# Side-chain edits in a nanobody directed at a DUF4340 protein

A phenylalanine in a loop of the target, a DUF4340 domain-containing protein from Anaerolineae, marked the site studied here. Around it lay hydrophobic strand residues, a partly polar helix and charges of both signs. All structures were computed, and every gain or loss in binding was predicted rather than measured.

Target sequence: MNELIEVTYTSDAGSILPELQWHEEIIVNEDAVTFLRNGKTPDTKVNAGTWNVQTDEKTLQALFSALKNVDCANIKRIEPTDPPDGGGTETYILRFADETTCSLYFDPGTSYENGDFVVKPVQNFMQALAFPPEALNRYID

Starting nanobody: DVQLQASGGGSVQAGGSLRLSCVASQNILFMKSVGWYRQVPGSQRERVALIKEVDITYAGSVEGRFTISRDNAKNSIYLQMNNLKPEDSAVYYCRASGWDEYWGQGTQVTVSS

Numbering runs sequentially along each chain, without an antibody scheme. Initially, the binder's CDR1 residues L29 and F30 lay against target F35 and F131, while W99 of CDR3 reached target F106, V119 and Q123. Each variant was built on, and compared with, the best design so far, termed the incumbent.

## 1. W99R

The CDR3 edit W99R weakened the modelled interaction. Arginine kept tryptophan's contacts with target F106, V119 and Q123 and added a salt bridge to E90. The charge pair apparently could not compensate for losing a broad, rigid ring.

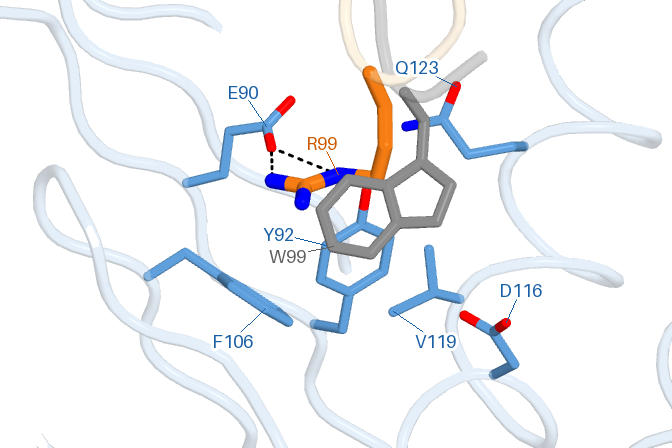
W99R near target E90, F106, V119 and Q123, with the old side chain gray, the new one orange and target residues blue. Each close-up shows one of several predicted models, with close polar atoms joined by dashes; the text follows the consensus of the predictions, so the two can differ.

## 2. Y102P

Y102P, at the end of CDR3, gave a far poorer predicted binder. Tyrosine had only grazed target Q127, yet the variant could not be placed reliably. The contacts did not explain this, although proline may have distorted the backbone.

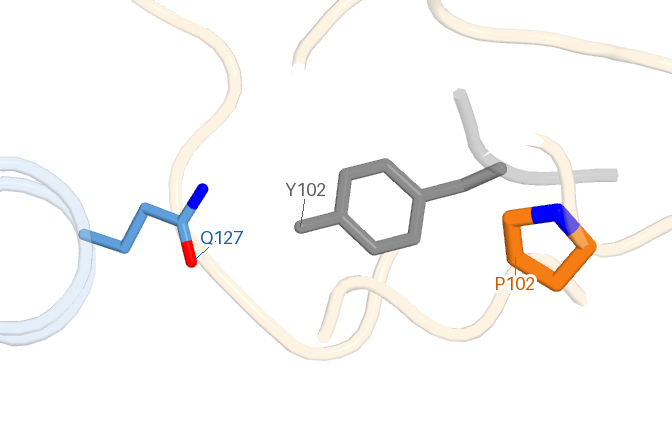
Y102P beside target Q127, with the variant laid onto the earlier pose.

## 3. N27W

Computed binding rose with N27W in CDR1, and this variant became the incumbent. Asparagine had hydrogen-bonded to the target backbone at M126, Q127 and L129. Tryptophan retained the L129 bond and the packing on Q127 and F131, bonded to Q127 through its own backbone, and reached L136. The added hydrophobic contact plausibly helped, though neighbouring contacts also rearranged.

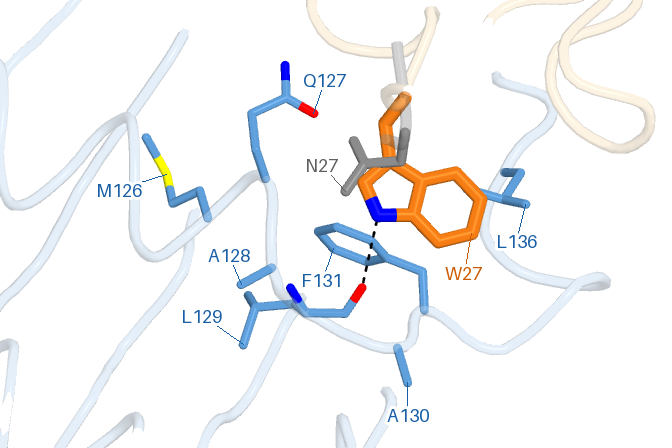
N27W among target M126, Q127, L129, F131 and L136.

## 4. F30W, E53D and G98R

Combining F30W, E53D and G98R made the modelled interaction much weaker. W30 gained a hydrogen bond to the target's M126 backbone but lost contact with Q127. In CDR2, the shorter D53 abandoned target A13 and G14. R98, replacing a glycine without stable contacts, engaged target Y9, S11 and E90 but approached the positive R138. No single edit could be blamed.

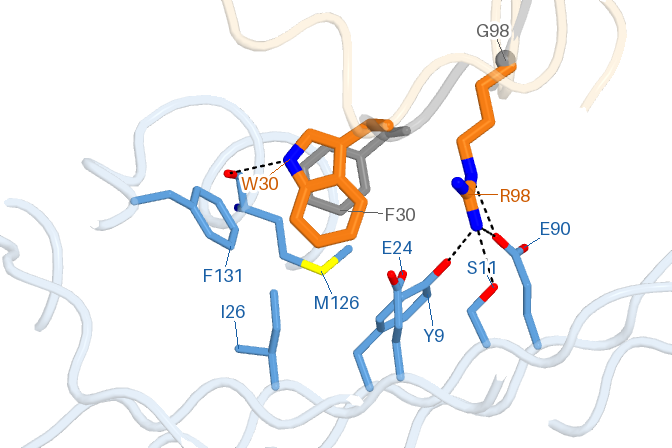
F30W and G98R near target Y9, S11, E90, M126 and F131.

## 5. W99F

The W99F variant scored below the incumbent. Here tryptophan had rested on target Y9, Q123, M126 and Q127 and donated a hydrogen bond to E90. Phenylalanine, smaller and lacking that donor, lay against V119, K120 and Q123 instead. Aromatic character alone seemed insufficient.

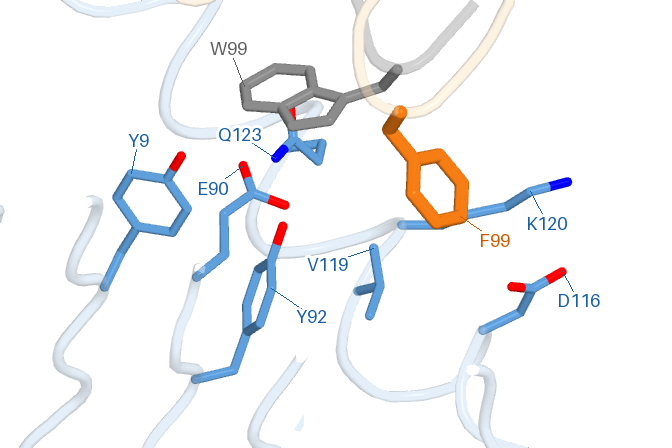
W99F near target Y9, E90, V119, K120 and Q123.

## 6. G98R

Alone, G98R in CDR3 sharply lowered computed binding. Arginine contacted and hydrogen-bonded to target Q123 rather than pairing with E90, while binder Q26 lost its hydrogen bond to target Q127 and F30 its packing there. In this background, the long side chain may have unsettled its neighbours.

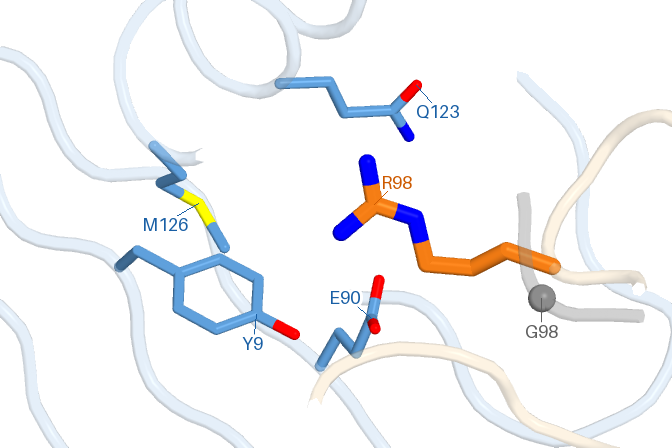
G98R near target Y9, E90, Q123 and M126.

## 7. W27N, E53I and W99F

With W27N, E53I and W99F, the nanobody was far less likely to bind, by the model. The pose moved. N27 recovered its bonds to the target backbone but left L136, I53 traded target A13 and G14 for W22, and F99 again lacked the E90 bond. Two of these edits were already unfavourable separately, so the role of isoleucine remained unclear.

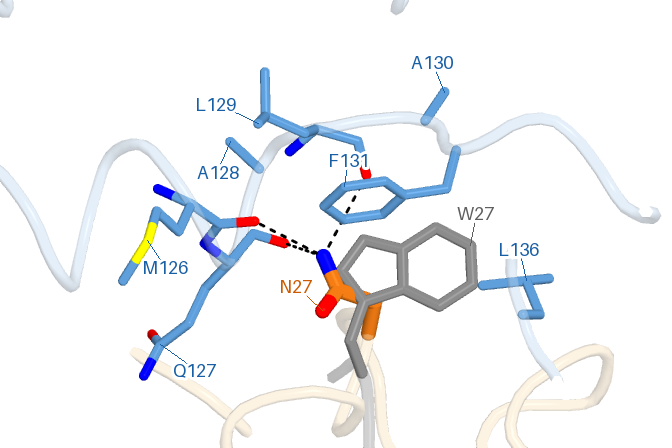
W27N near target M126, Q127, L129 and L136.

## 8. W27N and K32D

Pairing W27N with K32D in CDR1 produced a better predicted binder and a new incumbent. N27 resumed its bonds to the target backbone, and binder L29 regained target F35 and F131. K32 had only brushed target E90, and D32 found no lasting partner. Because this sequence differed from the start only by K32D, the credit pointed to that edit. Its contacts offered no explanation, but a negative charge may have suited the vicinity of target R138.

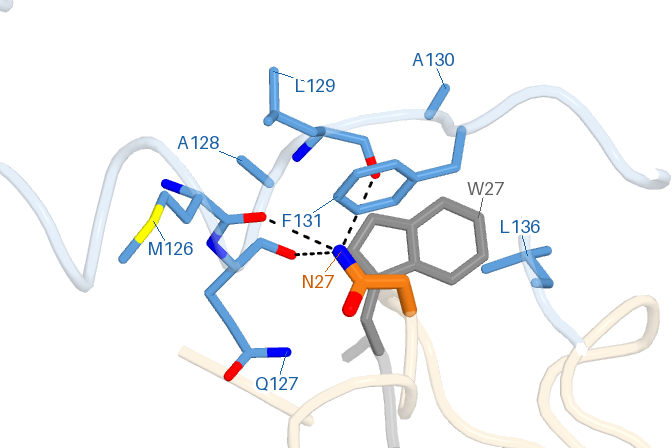
W27N beside target M126, Q127, L129 and F131.

## 9. F30W

Computed binding fell with F30W in CDR1. Tryptophan preserved phenylalanine's packing on target I26, M126 and F131 and added Y9, but formed no hydrogen bond. The contacts did not account for the decline; the larger ring may have fitted awkwardly in this background.

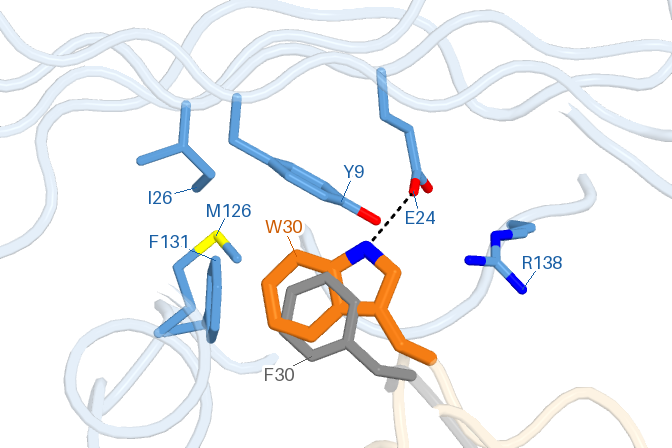
F30W among target Y9, I26, M126 and F131.

## 10. F30W and G98R

Together, F30W and G98R also scored below the incumbent. W30 added contact with target Q127 and a bond to the M126 backbone. R98 hydrogen-bonded to target Y9 and S11 and formed a salt bridge with E90, though close to R138. Repulsion or the cost of burying polar groups may have offset these gains.

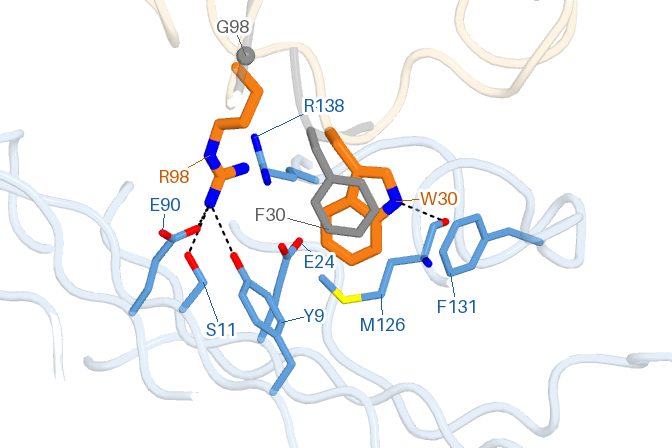
F30W and G98R near target Y9, S11, E90, M126 and R138.

## 11. N27T, F30W and G98R

The combination of N27T, F30W and G98R strengthened the modelled interaction and was carried forward. T27 gave up asparagine's bonds to the target backbone, keeping its own backbone bond to Q127 and its contact with F131. W30 and R98 behaved much as in variant 10, but W30 also reached target F35.

Only N27T separated the two variants, so it made the difference in this background. Threonine may have let the large ring settle better, with W30 taking over the bond to target M126.

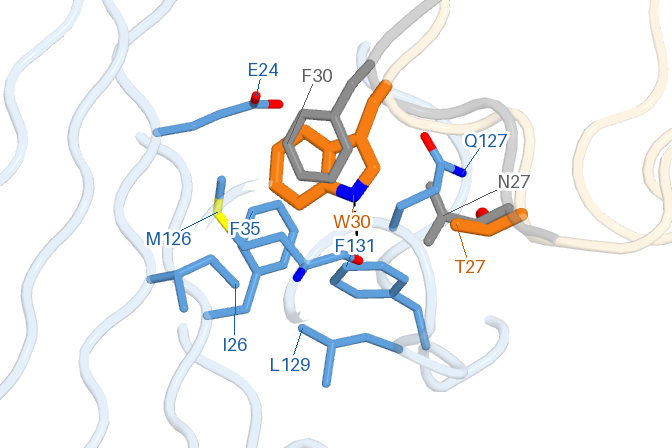
F30W and N27T near target I26, F35, M126, Q127 and F131.

## 12. E53M and D100W

E53M with D100W left a much poorer predicted binder. No dependable pose emerged. E53 had only skimmed target W22, R138 and Y139, whereas D100 in CDR3 had formed a salt bridge with K120. Losing that pair was a plausible cause, though both edits removed negative charge.

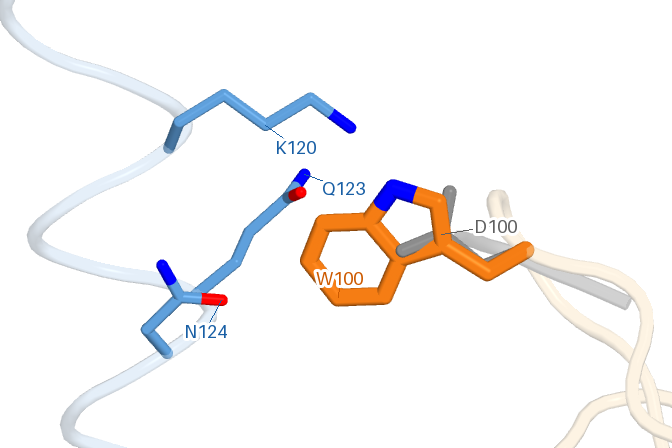
D100W near target K120, Q123 and N124, with the variant laid onto the earlier pose.

## 13. W30T and W99N

Computed binding dropped steeply under W30T and W99N. The model could not position this variant with confidence. Small polar residues had replaced one ring covering the target's hydrophobic patch and another lying on Y9, Q123 and M126, probably removing much of the buried surface.

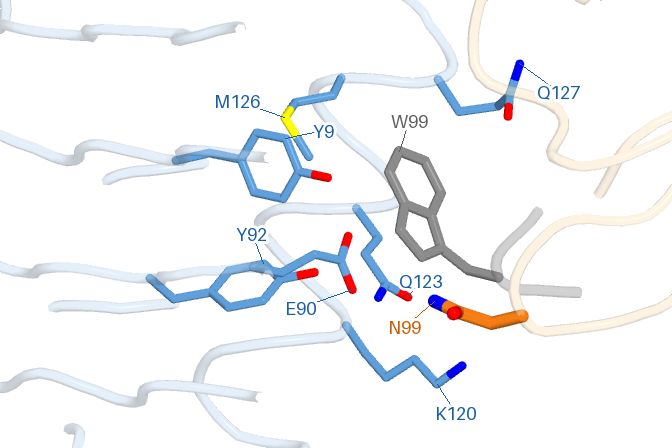
W99N near target Y9, E90, Q123 and M126, with the variant laid onto the earlier pose.

## 14. V54I

V54I in CDR2 left predicted binding essentially unchanged, and the incumbent was retained. Valine had touched target L20 and Y139, and isoleucine only Y139, suggesting that this position tolerated a little extra bulk without benefiting.

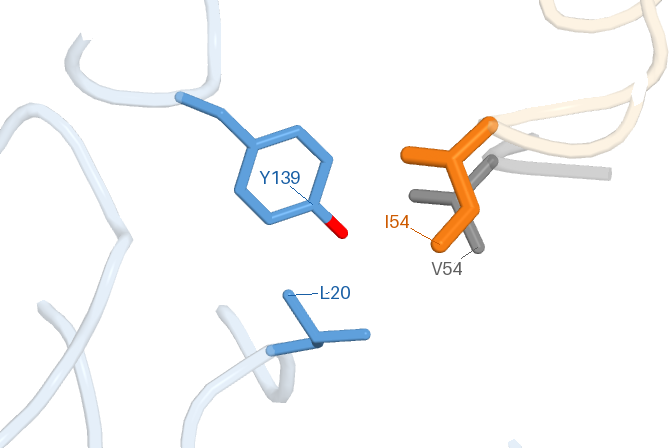
V54I beside target L20 and Y139.

## 15. W30Y and D100L

The variant bearing W30Y and D100L scored far below the incumbent. In an altered pose, Y30 left the target's I26, F35 and F131 patch for L136, and L100 lay on Q127 instead of pairing with K120. Binder R98 and W99 found new partners, but these apparently could not replace the lost anchors. The two edits' effects were not separable.

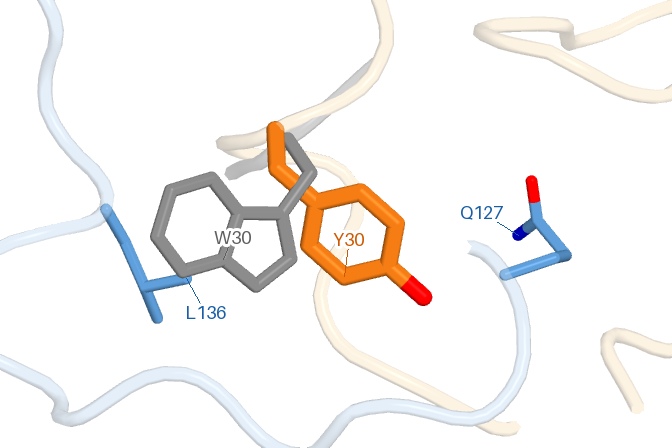
W30Y near target Q127 and L136, with the old binder laid onto the new pose.

## 16. D32Y, W99Y and D100F

D32Y, W99Y and D100F made binding much less likely, by the model. The variant had no credible placement. In the incumbent, D32 had paired with target R138, D100 with K120, and W99 had hydrogen-bonded to E90. Uncharged rings could not reproduce the salt bridges, which may explain part of the decline.

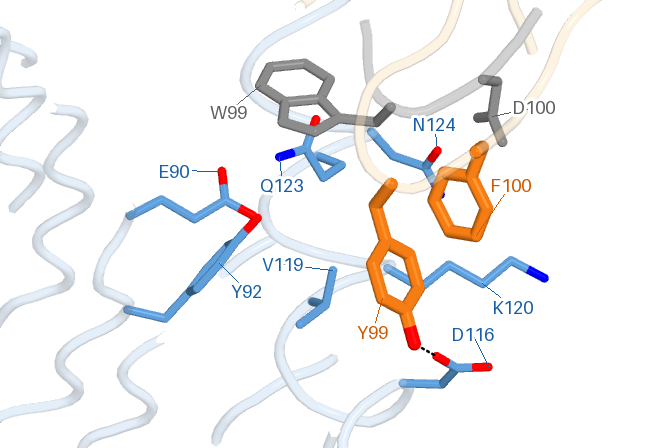
W99Y and D100F near target E90, V119, K120 and Q123.

## The resulting design and the target's preferences

Variant 11 was the best overall. It carried N27T, F30W, K32D and G98R, had a confidently modelled interface, and was a far better predicted binder than the start.

Final nanobody: DVQLQASGGGSVQAGGSLRLSCVASQTILWMDSVGWYRQVPGSQRERVALIKEVDITYAGSVEGRFTISRDNAKNSIYLQMNNLKPEDSAVYYCRASRWDEYWGQGTQVTVSS

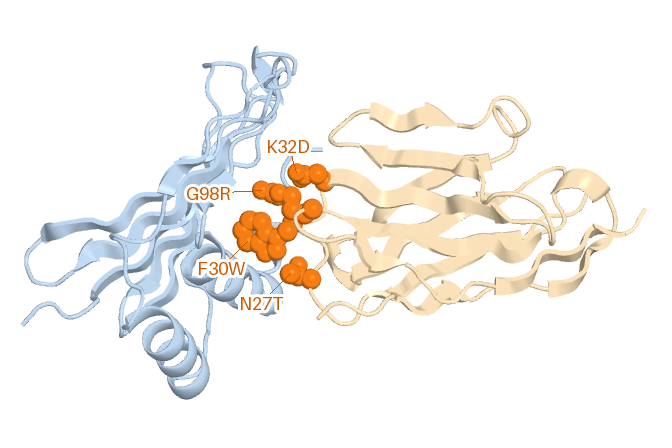
The whole final complex, with the target pale blue, the binder pale orange and side chains differing from the start as orange spheres.

The predictions favoured a hydrophobic core supplied by binder L29 and W30, covering target I26, F35, M126 and F131. Tryptophan at 30 and arginine at 98, the latter facing target Y9, S11 and E90, succeeded only together with the compact T27. Position 99 preferred tryptophan, which combined broad packing with a hydrogen bond to target E90. Around this core, the favoured design placed aspartates at 32 and 100, opposite target R138 and K120, while position 54 accepted valine or isoleucine.

The predictions argued against introducing F30W or G98R alone, replacing W99 or placing proline at 102. On the less specific evidence of combined edits, they also discouraged exchanging both tryptophans for small polar residues, or either aspartate for a hydrophobic side chain.